The target is a putative nucleic acid-binding Zn ribbon protein from Leucobacter: MLESVVVDMGWSSELEQARIIEEWPAFVGTATAEHTTVTGIRDGVLEIQCDSTTWATELRRLRAEMLTRLLTEYPDSEIRDLRFRAPGAPSWRHGPRVVPGRGPRDTYG

The starting design is a 70-residue minibinder: ESLMAVYVRIYRKIIRAARRELRRQGVSGRRLRRLVRRDRRAARRFLRRHYAKHKPPAAVAALVAALEAQ

Computed backbone of the complex, before any changes:
């Protein structure tokens, strides 16, 4: 019996991570949830895809506060950090420069 | 995959691990069946308690029924 309890921390983590995914809208609020998707959890990092750079930037500013709340609400989740990803940059596969591509195209900065 | 389905999947993993460990310790036959039955009850109580923190009684009852069918 105690052997089941010894393994319990691994199962609690998996259960709490599943809860985070289902309860994400309640945790962040409906407005934020409409612009974010939990894409996975990797090495204790909760990965969230944002649908705009504005959302990614604002949520990154709130990361420490959100992590503190997350650990309070899901103490067994084993989450160590949050990562907010912006949408992918437009491809630089435009043709010659005669016509500008859709949106600005940056060299790397 | 619904949260309830995850709980059922984890229940199966818990019991598989518990049975494997008991066998590694040399438990077999009638004693193995008895100890696994005890571990099944303990696992169900653990999962029910965890689920009940965030789900209404009807959903908890549905989970318990699903676990007992395993």

The site is a helical surface near the target's N-terminus, where nonpolar Trp11, Leu15 and Ala18 lie beside charged Glu14, Arg19 and Glu22. The binder covers it with its first two helices and an adjoining loop. All structures and effects on binding described here are computed predictions, with no laboratory measurement behind them. Each design makes one substitution in the current lead, the best binder so far, and is compared with it.

## Design 1: Tyr7Trp

Tyr7Trp, in the binder's first helix, is strongly disfavored by the calculation. Tyrosine rests against target Leu15, whereas the tryptophan variant cannot be placed reliably on the target. The larger ring may not fit, though there are no dependable contacts to confirm this. Tyr7 stays.

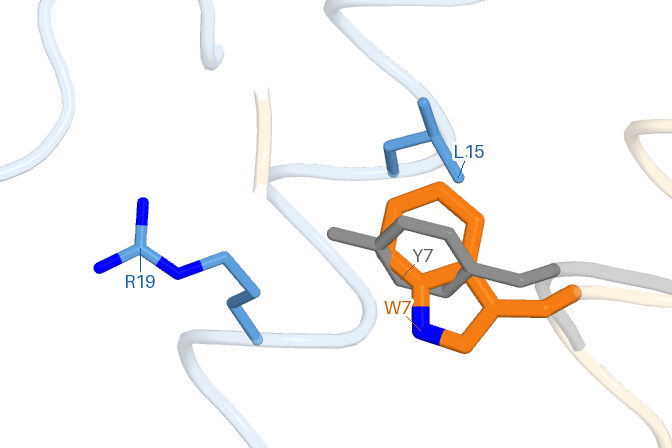
Tyr7Trp laid onto the earlier design's pose, with the old side chain gray, the new one orange, and target Leu15 and Arg19 blue. Throughout, dashed lines are the polar contacts of just the one model drawn; the discussion ignores those that don't recur across predictions.

## Design 2: Ile10Val

Ile10Val, a turn further along, brings a predicted gain. Valine touches the same target residues as isoleucine: Trp11, Glu14 and Leu15. The contacts alone do not explain the gain, but a branched nonpolar side chain with one carbon fewer may sit more comfortably here. This design becomes the current lead.

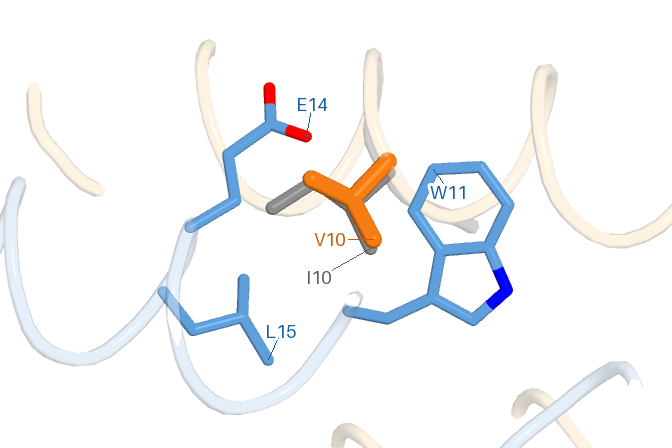
Ile10Val with target Trp11, Glu14 and Leu15.

## Design 3: His54Ser

In the second helix, His54Ser is expected to help. Like histidine, serine lies against target Arg19 and hydrogen-bonds to it, but it also bonds to target Glu23. Elsewhere, binder Ala17 now meets target Trp11, suggesting that the small side chain allows a closer approach. Ser54 is carried forward.

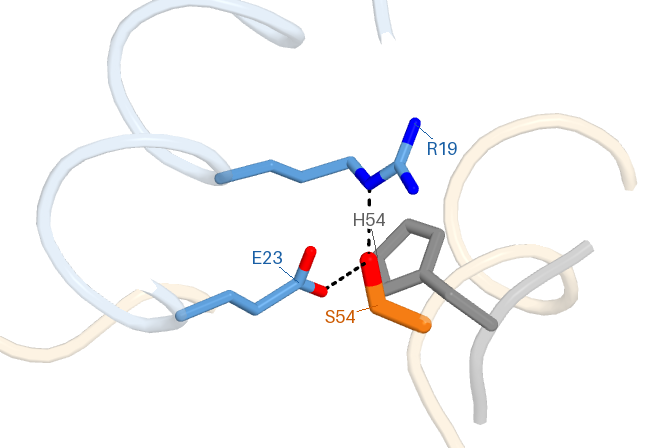
His54Ser with target Arg19 and Glu23.

## Design 4: Ser54Tyr

The calculation disfavors Ser54Tyr. Tyrosine preserves the interactions with target Arg19, but the bond to target Glu23 disappears, as does the contact between binder Ala17 and target Trp11. Both arrived with serine, which supports a preference for a small polar residue. The current lead keeps Ser54.

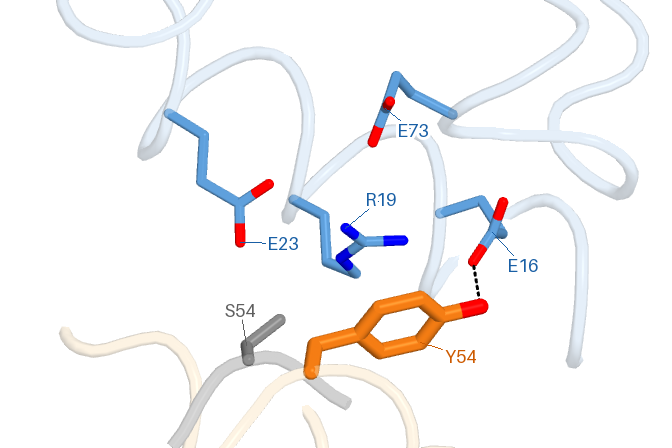
Ser54Tyr with target Glu16, Arg19, Glu23 and Glu73.

## Design 5: Ile14Tyr

Ile14Tyr, in the first helix, gives a predicted loss. Isoleucine lies against target Trp11, and tyrosine extends that contact to target Val6, while binder Ser54 loses its hydrogen bond to target Arg19. The ring may shift the binder unfavorably despite its longer reach. Ile14 is retained.

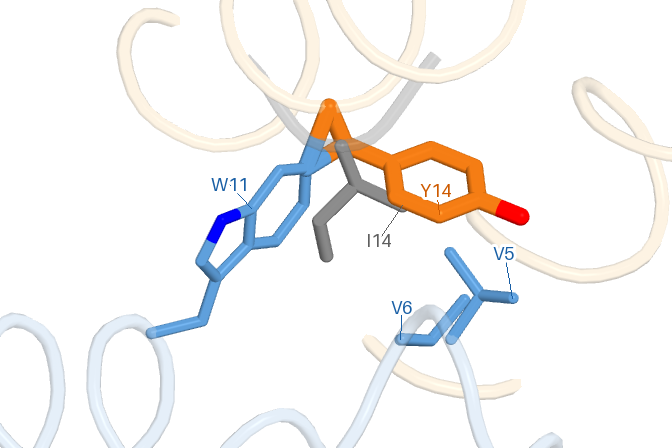
Ile14Tyr with target Val5, Val6 and Trp11.

## Design 6: His50Ala

His50Ala is expected to hurt. From the second helix, histidine covers target Leu15 and Glu16, whereas alanine only grazes target Arg19. Binder Asp39 gains a contact with target Leu2, and binder Ser54 loses its bond to Arg19. A methyl group probably cannot fill the space left by the ring, and His50 stays.

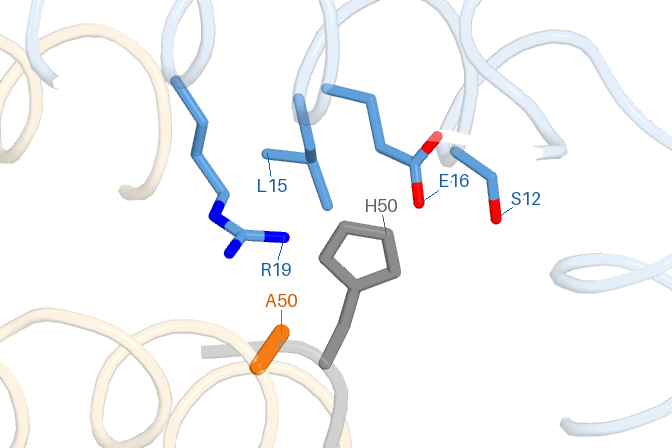
His50Ala with target Ser12, Leu15, Glu16 and Arg19.

## Design 7: Lys13Ser

Lys13Ser, in the first helix, leaves the prediction essentially unchanged. Lysine's salt bridge to target Glu14 gives way to a contact between serine and target Trp11. Either the bridge contributes little or the new contact offsets its removal. The substitution is not adopted.

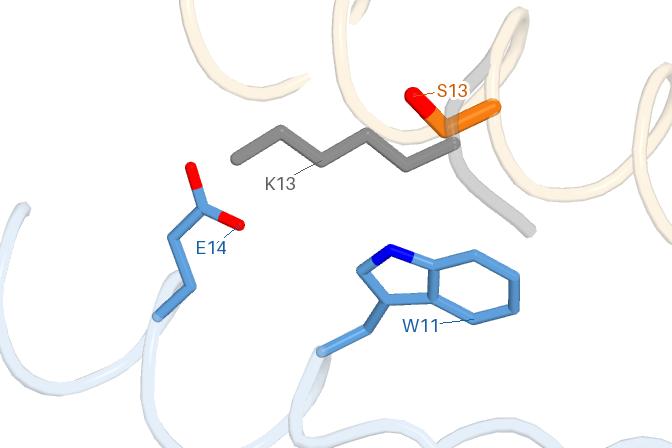
Lys13Ser with target Trp11 and Glu14.

## Design 8: Lys13Tyr

At the same position, Lys13Tyr produces a large predicted loss. Where lysine pairs with target Glu14, tyrosine leaves the whole binding arrangement uncertain. Since serine gives up that salt bridge without penalty, aromatic bulk is the likelier cause. Lys13 remains.

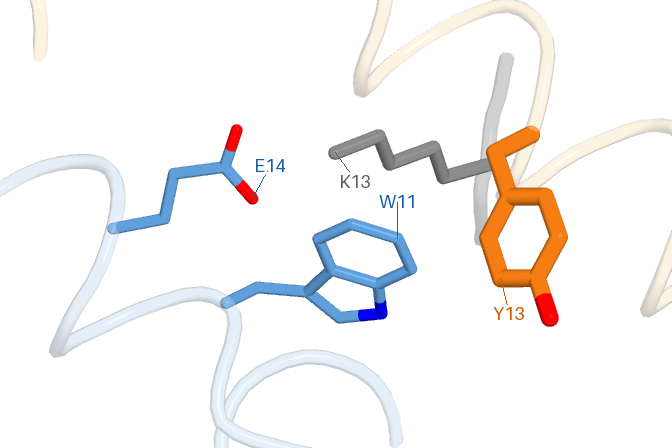
Lys13Tyr with target Trp11 and Glu14.

## Design 9: Ala17Tyr

Ala17Tyr, in the first helix, is favored by the calculation. Alanine reaches only target Trp11, while tyrosine spreads across Val5, Met9 and Trp11. Covering this nonpolar patch appears to outweigh the loss of the hydrogen bond between binder Ser54 and target Arg19. Tyr17 joins Val10 and Ser54 in the current lead.

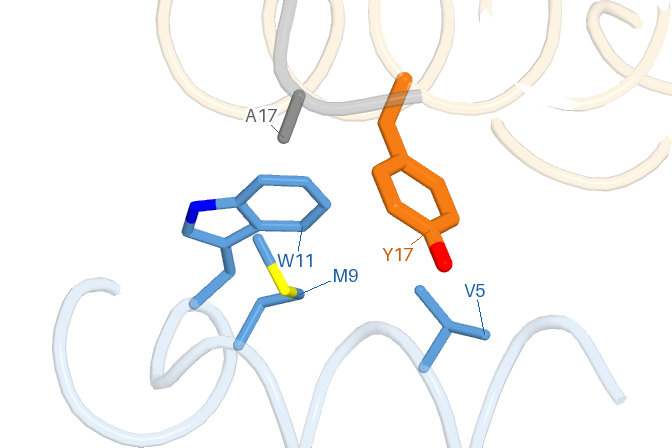
Ala17Tyr with target Val5, Met9 and Trp11.

## Design 10: His50Val

A large predicted loss follows from His50Val. Histidine leans on target Leu15, but valine finds no lasting partner, and binder Leu47 also parts from Leu15. As with alanine, the shorter side chain seems unable to span the gap from the second helix. His50 is kept.

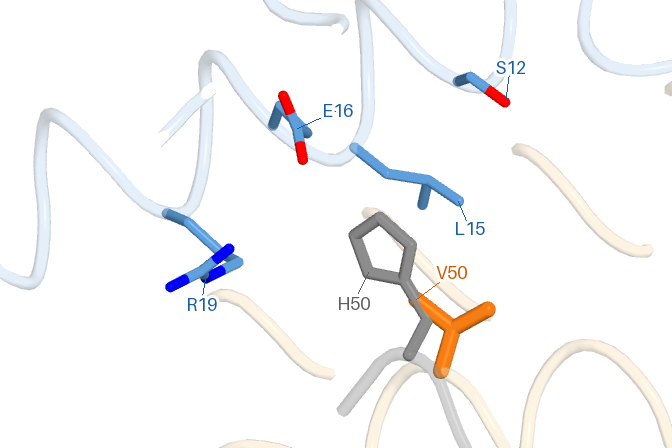
His50Val with target Ser12, Leu15, Glu16 and Arg19.

## Design 11: Arg49Glu

Arg49Glu, in the second helix, is about neutral in the calculation. Arginine forms a salt bridge with target Glu3, while glutamate makes no persistent contact. Tolerance of a reversed charge suggests that the pair matters little, as is common where water competes for charged groups. The current lead stands.

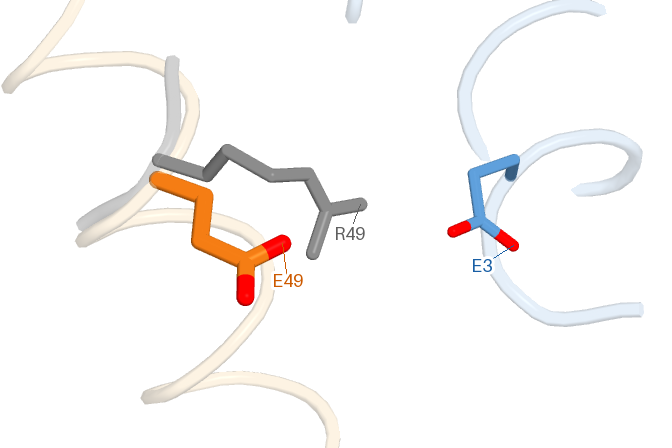
Arg49Glu with target Glu3.

## Design 12: Lys13Glu

Lys13Glu is expected neither to help nor to hurt. Both side chains touch target Trp11. Glutamate adds a hydrogen bond to it, but replaces the salt bridge to target Glu14 with a close approach of like charges. Binder Lys53 meanwhile pairs with target Glu16. These effects may cancel, and Lys13 stays.

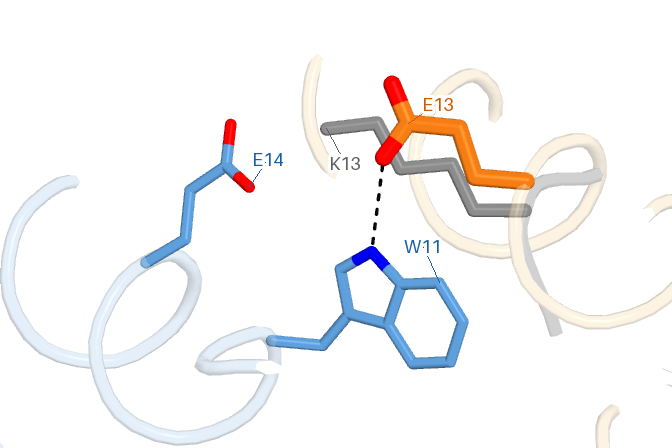
Lys13Glu with target Trp11 and Glu14.

## Design 13: Tyr17Leu

The calculation strongly disfavors Tyr17Leu. Leucine holds on to target Met9 and Trp11 but misses Val5. Binder Phe46 also moves from target Glu3 to Leu15, and binder Lys53 gains a salt bridge to target Glu16. Nonpolar character alone seems insufficient without the ring's length and flat face. Tyr17 is retained.

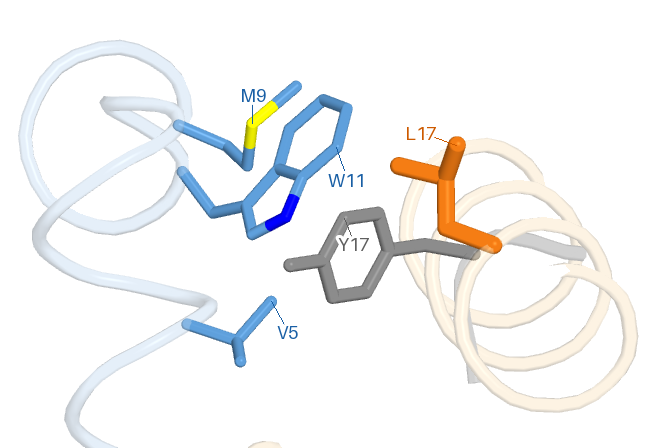
Tyr17Leu with target Val5, Met9 and Trp11.

## Design 14: Arg49Lys

Arg49Lys makes no appreciable difference to the prediction. Lysine conserves the positive charge, yet does not sustain arginine's salt bridge to target Glu3 or any other target contact. Together with the glutamate result, this suggests that the bridge is dispensable. The current lead is unchanged.

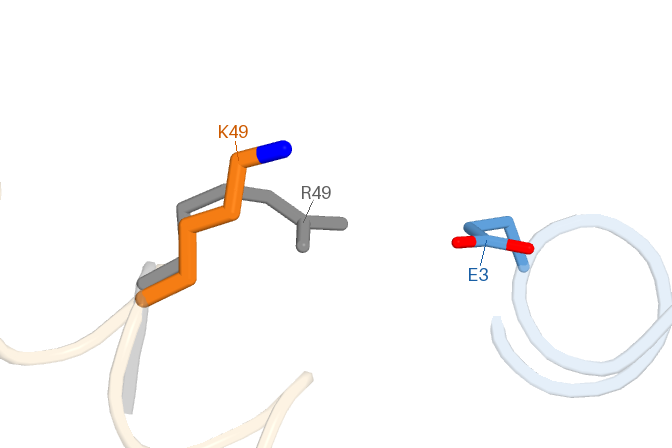
Arg49Lys with target Glu3.

## Design 15: Leu3Lys

Near the start of the first helix, Leu3Lys is expected to hurt considerably. Leucine nestles against target Ala18, Arg19 and Glu22. Lysine keeps Ala18 and Glu22, forming a salt bridge with the latter, but leaves Arg19, and binder Arg49 separates from target Glu3. The new ion pair apparently cannot replace leucine's nonpolar packing. Leu3 remains.

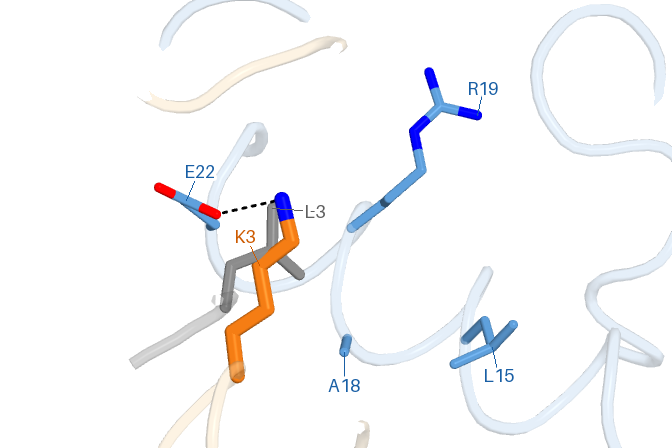
Leu3Lys with target Leu15, Ala18, Arg19 and Glu22.

## Design 16: Val10Lys

Val10Lys carries a large predicted loss. Valine sits among target Trp11, Glu14 and Leu15, and with lysine no reliable complex emerges. Although Glu14 offers an opposite charge, burying a long, charged side chain beside the nonpolar residues is probably too costly. Val10 stays.

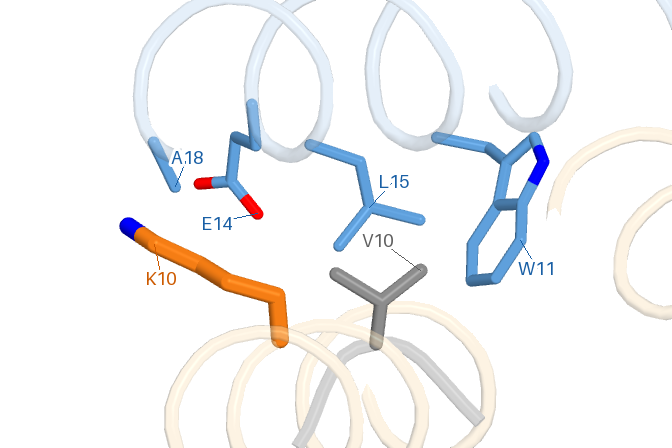
Val10Lys with target Trp11, Glu14, Leu15 and Ala18.

## Design 17: Val10Asn

Val10Asn is heavily disfavored by the calculation. Valine's fit against target Trp11, Glu14 and Leu15 gives way to an uncertain placement of the binder. Asparagine is close to valine in size, so its polar amide is the more plausible difficulty. The substitution is set aside.

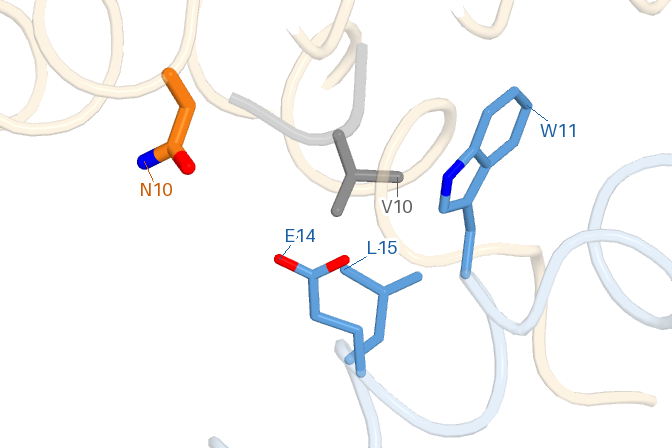
Val10Asn laid onto the earlier design's pose, with target Trp11, Glu14 and Leu15.

## Design 18: Val10Phe

With Val10Phe, the predicted loss is large. Phenylalanine meets target Trp11, Glu14 and Leu15 just as valine does, but binder Val6 no longer reaches target Ala18. The ring may prop the first helix away from the surface. The current lead keeps Val10.

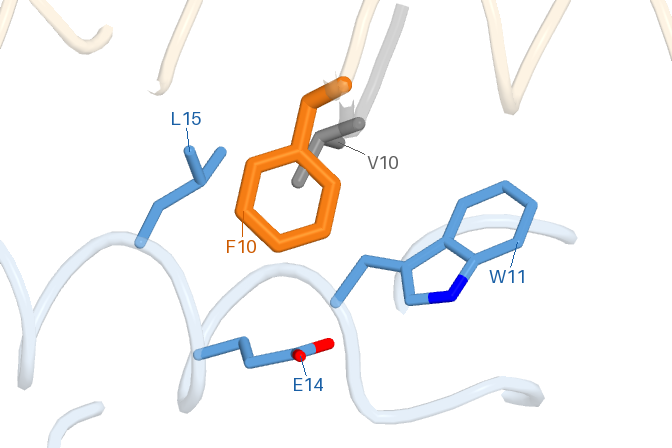
Val10Phe with target Trp11, Glu14 and Leu15.

## The final design and the target's preferences

The best of the series is design 9, which combines Ile10Val, His54Ser and Ala17Tyr for a large predicted gain over the start and a confidently modelled interface: ESLMAVYVRVYRKIIRYARRELRRQGVSGRRLRRLVRRDRRAARRFLRRHYAKSKPPAAVAALVAALEAQ

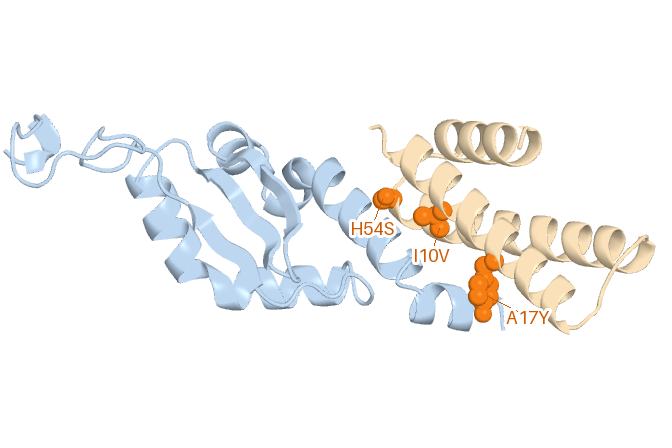
The final complex, with the target pale blue, the binder pale orange, and side chains that differ from the start as orange spheres.

The predictions favor a binder whose first helix closely matches the target's nonpolar surface. Position 10, facing target Trp11 and Leu15, does best with small, nonpolar valine. Isoleucine is less suitable, and phenylalanine, lysine and asparagine are much worse. Position 17 benefits from a tyrosine spanning target Val5, Met9 and Trp11, while position 3 prefers leucine to lysine beside target Ala18 and Arg19.

On the second helix, the predictions favor histidine at position 50, reaching target Leu15, and small, polar serine at 54, hydrogen-bonded to target Glu23. The salt bridges from binder positions 13 and 49 appear to matter less, since both tolerate charge reversal. The changes to avoid, by these predictions, are polar or charged groups at the nonpolar anchors, shorter side chains at 17 or 50, and larger aromatic residues at 7, 10, 13, 14 or 54.